Side-chain swaps in a minibinder against THEP1

The target is the nucleoside-triphosphatase THEP1 from Pyrobaculum aerophilum.

Target sequence: MTWRERAELRIGISGMPGVGKTTLVLKIAELARSRVKVCGFVTVEVREGGTRIGFDVVDLANGRRMALARVGRGEPSVGKYVVNLEACNVISEALRRECDLKIIDEIGAMEFKCKNFGEDLQTALHTSPRVIATVHRNYIDIAKKLGLEIIWLTRENWGLVFRQLLIQLGLTQ

Starting binder: MTLEEAEELVLAQVRKLKDRKSRRRFRELFERLVKGEIPFDEALLEFDAINKENGILGGFDDDDFQEIVQGQFARNPNRLAALLSLMEEVEKQ

Backbone model:
Amino acid sequence: MTWRERAELRIGISGMPGVGKTTLVLKIAELARSRVKVCGFVTVEVREGGTRIGFDVVDLANGRRMALARVGRGEPSVGKYVVNLEACNVISEALRRECDLKIIDEIGAMEFKCKNFGEDLQTALHTSPRVIATVHRNYIDIAKKLGLEIIWLTRENWGLVFRQLLIQLGLTQ
Amino acid sequence: MTLEEAEELVLAQVRKLKDRKSRRRFRELFERLVKGEIPFDEALLEFDAINKENGILGGFDDDDFQEIVQGQFARNPNRLAALLSLMEEVEKQ
């Protein structure tokens, strides 16, 4: 029985677009950062004149930032966005790093354009005892197969889920 | 996005569906959504179900789909009618 490694935390946060998945995991990371080693990556939208033009990936351990996707024509693409495959190195390094709490934002279509993403996700589950990922709703089955327990986030349960995660992580004051 | 780009994105998505029943379900759902007969989030989940049944991982990008429905076809009822006719032709294939 694998009491130590398997028992820590393996959570996938999914929900409708705009429900606040990224906001939730960033708030957890901020509170955790003073107490434990936090790593992983997040995606942040990039806007120009109020219009979203794409997304950057940010490594939470060292702040390395790179364009993940931008509006354009080319391959690989997700909708109107062309995915910058150079960003895959940022994602892979973030997932392979050892830490106490690993944040993965997001298990989704853009990240899966990186050929090694699935393998890197499996590695990430072994380089941290606690993993919290955001999961695009179309990727729930993949996340479950990886061993993540899925929480469906709504505007109504957002606060409860946030508090429950803080309690599980020992981050309540 | 132009209206012509939106039309092609919709037709391309319908062509990925494996059978006539899925294509008809898509068309009927799309029409209901554009006409405001079903909430956007509810329709989005139904489209996800159609895609999953057809082995399609991820359909439209969420931002693109919102623009297609609300930014283009909800504002252009004559072009919606034309698109629905084209989708019926694709259903026969």

Every structure and binding effect described here is a computed prediction, not a measurement.

1. Would you expect L to H at position 45, D to N at 48 and K to Y at 52 to help the binder engage? In its third helix, L45 rests against target M16, while D48 and K52 form salt bridges with target R137 and D141. No, they are predicted to hinder engagement severely, so the starting design remains the baseline. No reliable binding arrangement emerges, plausibly because a hydrophobic contact and both charge pairs are disturbed together.

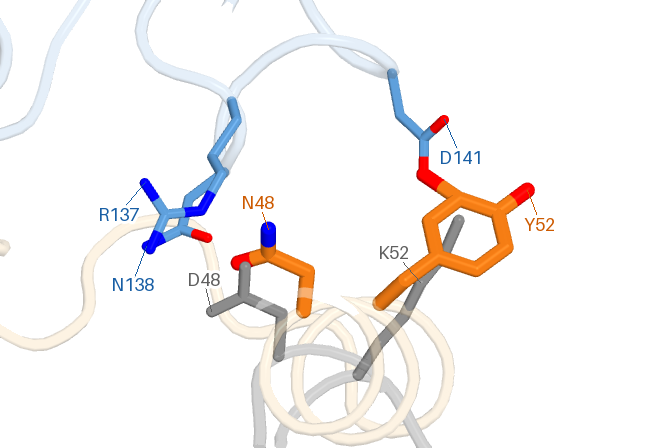
D to N at 48 and K to Y at 52, with old side chains gray, new ones orange, and target R137, N138 and D141 blue. These views use one predicted model apiece and draw its polar contacts as dashes; a bond that most other predictions lack is treated as absent in the text.

2. What should we expect from K to E at position 21, N to Y at 51 and F to I at 60? These binder residues, in helix 2, helix 3 and a loop, have no lasting target contact. Predicted binding improves, and this candidate becomes the baseline. The replacements make no lasting contact either, so contacts do not explain the gain.

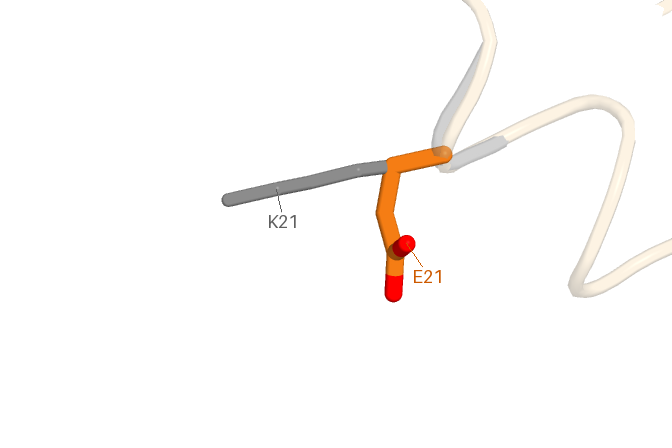
K to E at 21, with the old binder overlaid on the new pose and no target residue near enough to draw.

3. If the baseline acquires Q to E at position 13, a helix 1 site without consistent target contact, which way does binding move? Upward, the prediction says, and the swap is kept. The glutamate finds no regular partner either. Its negative charge might suit a target surface bearing several arginines, but that is conjecture.

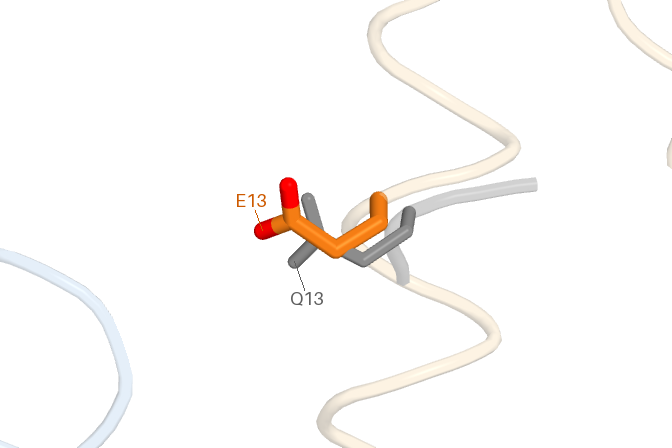
Q to E at 13, with no target residue close enough to show.

4. Can you tell whether L to V at position 33, A to L at 43 and G to F at 58 gain or lose predicted affinity? The binder's L33 and A43, in helices 2 and 3, lack stable target contacts, and its loop residue G58 just grazes target N138. Computed affinity is about the same, so the baseline stands. F58 still only grazes N138. Binder L57 gains packing against target N138 and binder G59 a backbone hydrogen bond with target G79, while binder D48 loses packing against target R137 and binder K52 its bridge to target D141. These shifts may roughly cancel.

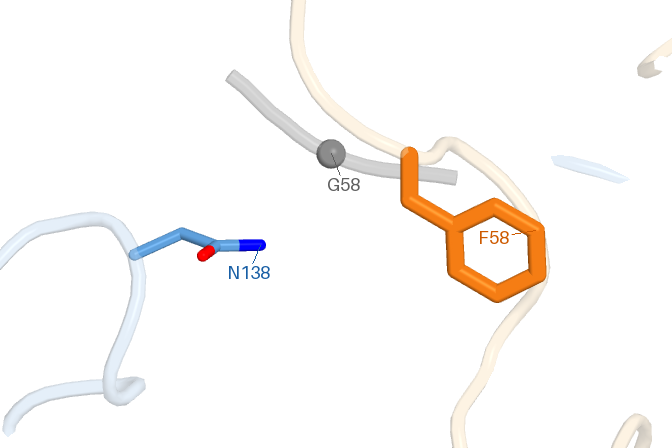
G to F at 58, beside target N138.

5. Could L to W at position 45, L to Y at 57 and D to Y at 64 tighten the modelled hold? Binder L45 lies against target M16, and loop residue L57 meets target Y139 through packing and a backbone hydrogen bond. In this baseline, D64 of helix 4 pairs with target R52 and both hydrogen-bonds to and leans on target Y81. No, the predicted hold is far looser, and the candidate is dropped. It has no dependable placement, perhaps because these sites cannot accommodate bulky rings or spare the acid.

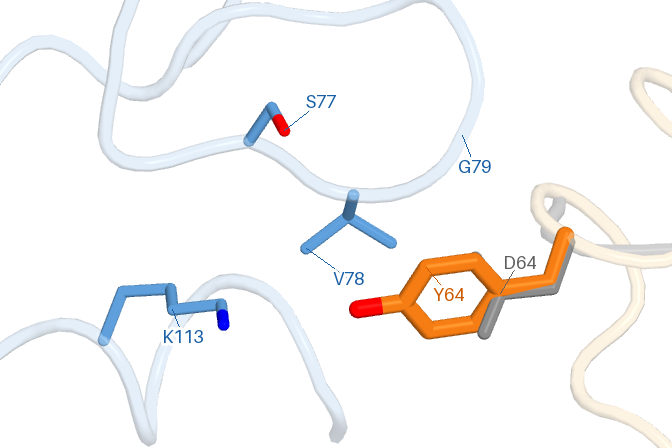
D to Y at 64, with the old binder overlaid on the new pose and target S77, V78, G79 and K113 drawn.

6. Would you expect L to V at position 33, Q to R at 66 and Q to K at 72 to aid engagement? None of the old residues, in binder helices 2 and 4, stays in touch with the target. Yes, they are predicted to help, and all three enter the baseline. The new side chains also lack persistent contacts, leaving the cause unclear. V33 appears in the neutral candidate 4 too, but with different companions, so no swap can claim the credit.

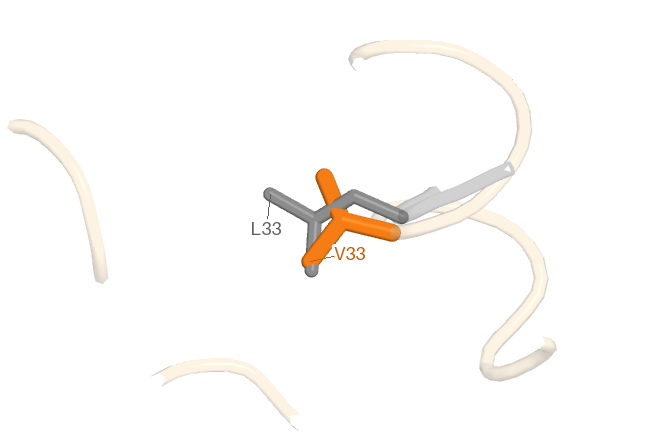
L to V at 33, with no target residue within drawing range.

7. What is the expected outcome of M to Q at position 1, D to E at 62 and D to E at 64? Binder M1 touches target K80. In helix 4, D62 sits against target P17, hydrogen-bonds to H136 and bridges to R137, while binder D64 engages target R52 and Y81. Predicted binding is greatly impaired, and the baseline stays. No trustworthy complex is found. Both acids keep their charge, which suggests that side-chain length matters, although losing M1 may contribute.

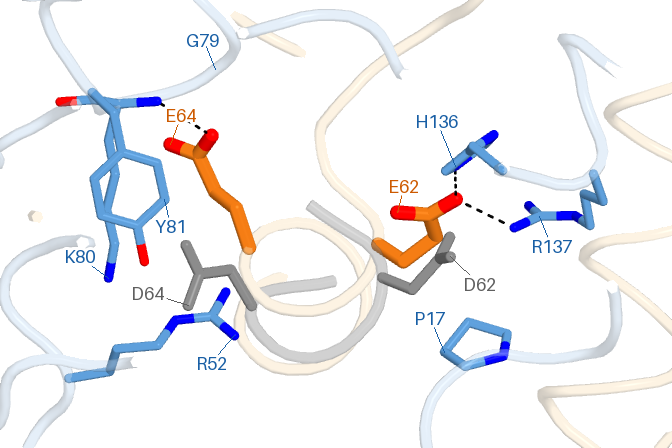
D to E at 62 and 64, among target P17, R52, G79, K80, Y81, H136 and R137.

8. Suppose only D to Y at position 62 is made, replacing the binder's link to target P17, H136 and R137: which way does binding go? Sharply downward in the prediction, so D62 stays. Tyrosine lies against target M16 and P17 but makes neither the hydrogen bond nor the salt bridge, and binder M1 and L9 lose touch with target K80. The new packing, even with fresh contacts elsewhere, apparently cannot replace a well-placed carboxylate.

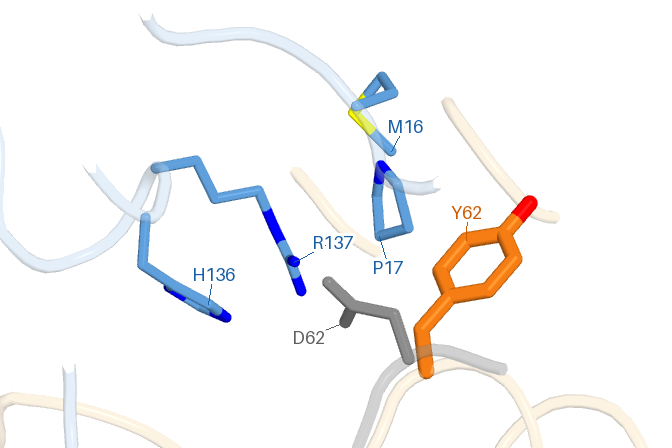
D to Y at 62, with target M16, P17, H136 and R137.

9. Is predicted affinity gained or lost with L to F at position 3, E to Q at 13 and Y to R at 51? The old residues, in binder helices 1 and 3, have no regular target partners. Computed affinity falls, and the swaps are discarded. R51 brings a positive charge near target R137, and among other shifts binder D63 approaches the similarly charged target E45. Repulsion is a reasonable suspect, as is undoing the helpful swap at 13.

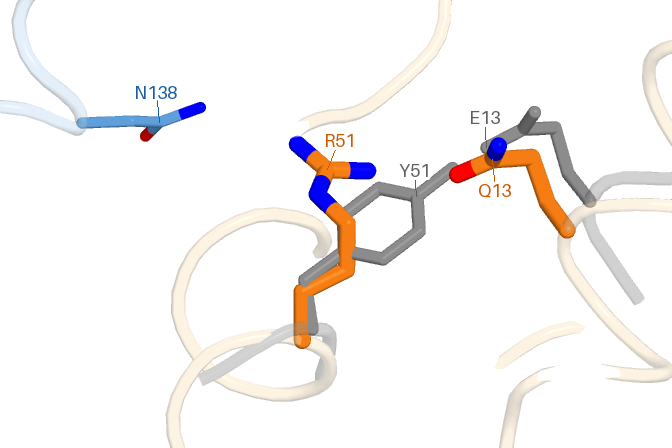
Y to R at 51 and E to Q at 13, with target N138.

10. Might D to L at position 41, K to H at 52 and D to Q at 64 give a firmer modelled grip? Binder D41, in helix 3, contacts target M16, binder K52 pairs with target D141, and binder D64 holds target R52 and Y81. No, the predicted grip is much weaker, and the baseline is unchanged. The candidate finds no convincing position on the target. Removing charges from both salt bridges could explain this, though the swap at 41 may also matter.

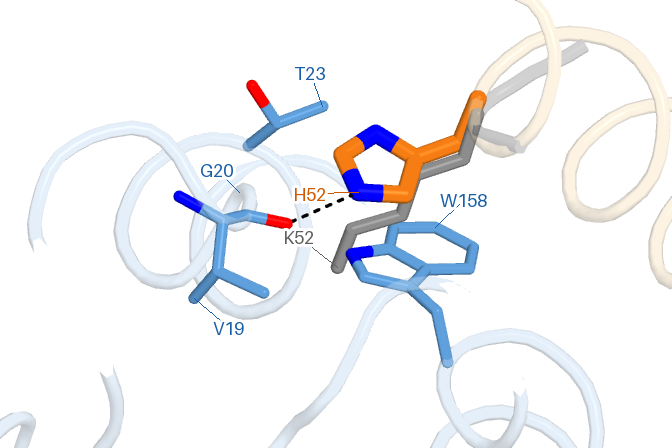
K to H at 52, with the old binder superimposed on the new pose and target V19, G20, T23 and W158 drawn.

11. Would you expect help from E to D at position 8, D to T at 48 and D to Q at 62? Binder E8, in helix 1, only brushes target R73. Binder D48 and D62 both bridge to target R137, with D62 also meeting target P17 and H136. No, predicted engagement suffers heavily, and nothing is carried forward. The modelled placement is uncertain, probably because R137 loses both acidic partners to neutral side chains.

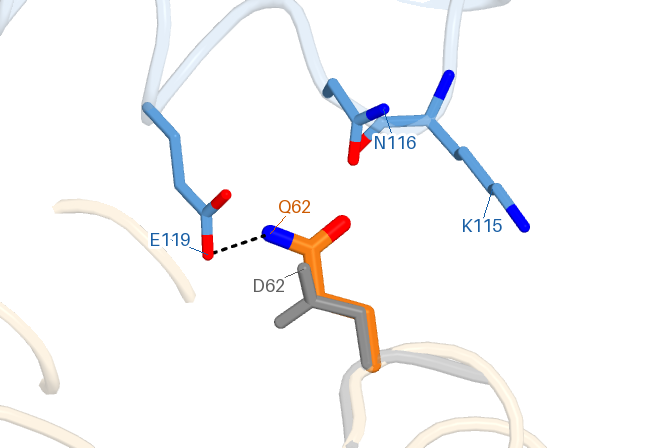
D to Q at 62, with the old binder overlaid on the new pose and target K115, N116 and E119 drawn.

12. What outcome do you expect from D to M at position 41 alone, where the binder's aspartate rests against target M16? Computed binding is far poorer, so D41 remains. No reliable arrangement survives to show why. A hydrophobic neighbor for methionine sounds sensible, yet this result, like candidate 10 with its leucine, suggests that aspartate's small size or charge matters beyond the visible packing.

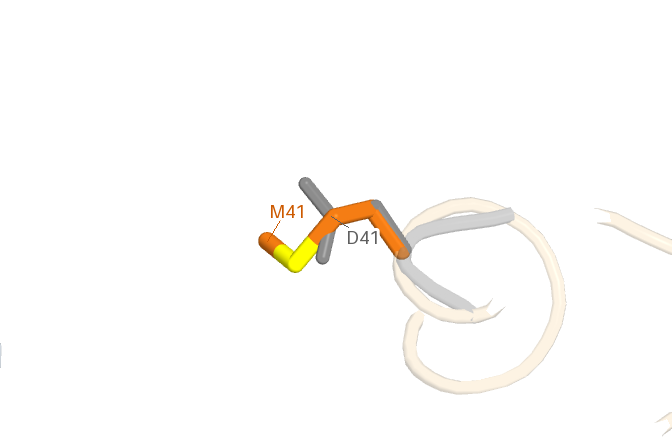
D to M at 41, with the old binder superimposed on the new pose and no target residue near enough to show.

13. If the baseline takes just D to E at position 64, lengthening the acid that meets target R52 and Y81, where does binding head? Steeply down, by prediction, and D64 is retained. The glutamate instead lies against target G79 and K80 and hydrogen-bonds to the K80 backbone. One extra methylene seems to carry the carboxylate away from its former partners, so matching the charge appears insufficient.

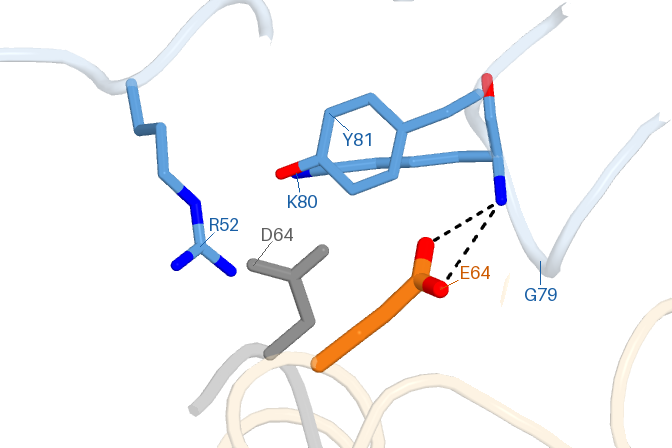
D to E at 64, with target R52, G79, K80 and Y81.

14. Can you say whether E to W at position 8, L to I at 57 and D to Y at 61 raise or lower predicted affinity? Binder E8 skims target R73. In the binder's loop, L57 leans on target Y139 and makes a backbone hydrogen bond to target N138, while D61 pairs with target R52. Computed affinity drops, and the baseline holds. W8 has no lasting contact, I57 keeps only the packing, and Y61 trades its salt bridge for packing against target R52, F55 and Y81. Binder K52 and M1 also release target D141 and K80. The lost interactions may outweigh the aromatic contacts.

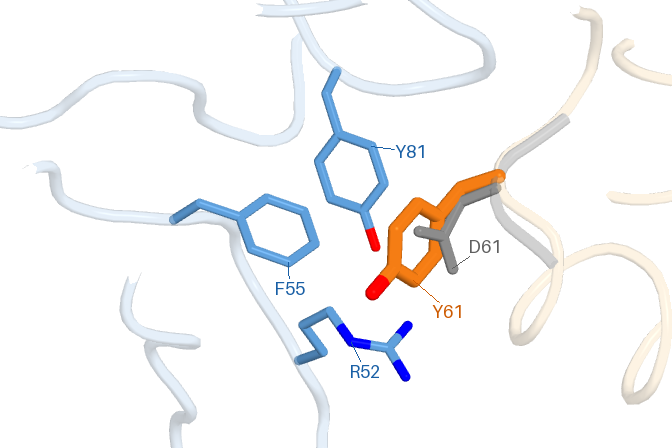
D to Y at 61, with target R52, F55 and Y81.

15. Could I to F at position 60, restoring the original residue at a binder loop site without stable target contact, tighten the modelled hold? No, the predicted hold loosens, so I60 stays. F60 has no stable contact either, but binder L9 leaves target G79 and K80, and binder L57 loses its hydrogen bond to target N138, despite new contacts for binder D61 and D64. Position 60 may act indirectly by shaping the loop, which could account for some of the gain in candidate 2.

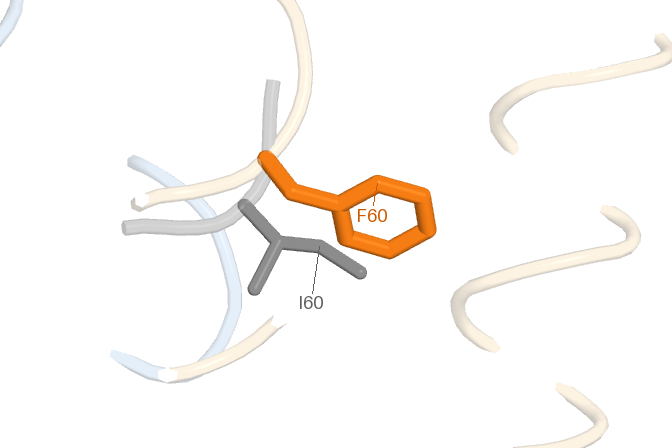
I to F at 60, with no target residue close enough to draw.

The best design is candidate 6, which carries the swaps of candidates 2, 3 and 6. Its interface is confidently modelled, and it is predicted to bind far better than the start.

Final binder: MTLEEAEELVLAEVRKLKDRESRRRFRELFERVVKGEIPFDEALLEFDAIYKENGILGGIDDDDFREIVQGKFARNPNRLAALLSLMEEVEKQ

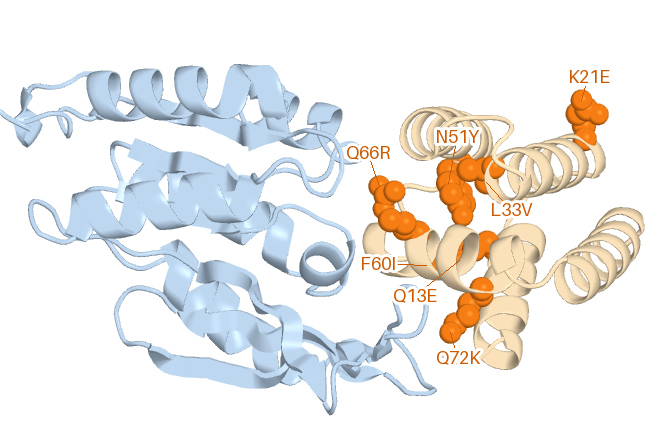
The whole final complex, with the target pale blue, the binder pale orange and side chains that differ from the start as orange spheres.

So what does this target want? The predictions favor short acids facing its arginines: binder D48 and D62 at target R137, and binder D61, D63 and D64 at target R52. Single swaps support aspartate most directly at binder positions 62 and 64, and at 41 beside target M16. The favored design also places hydrophobic L44 and L45 against target M16, L57 against target Y139, M1 and L9 against target K80, and positive K52 opposite target D141, though none of these is tested alone.

The predicted gains all come from positions without lasting target contact, with glutamate at 13 and isoleucine at 60 individually supported. The predictions argue against lengthening the interface aspartates, trading their salt bridges for aromatic packing and, more tentatively, placing a positive charge near target R137.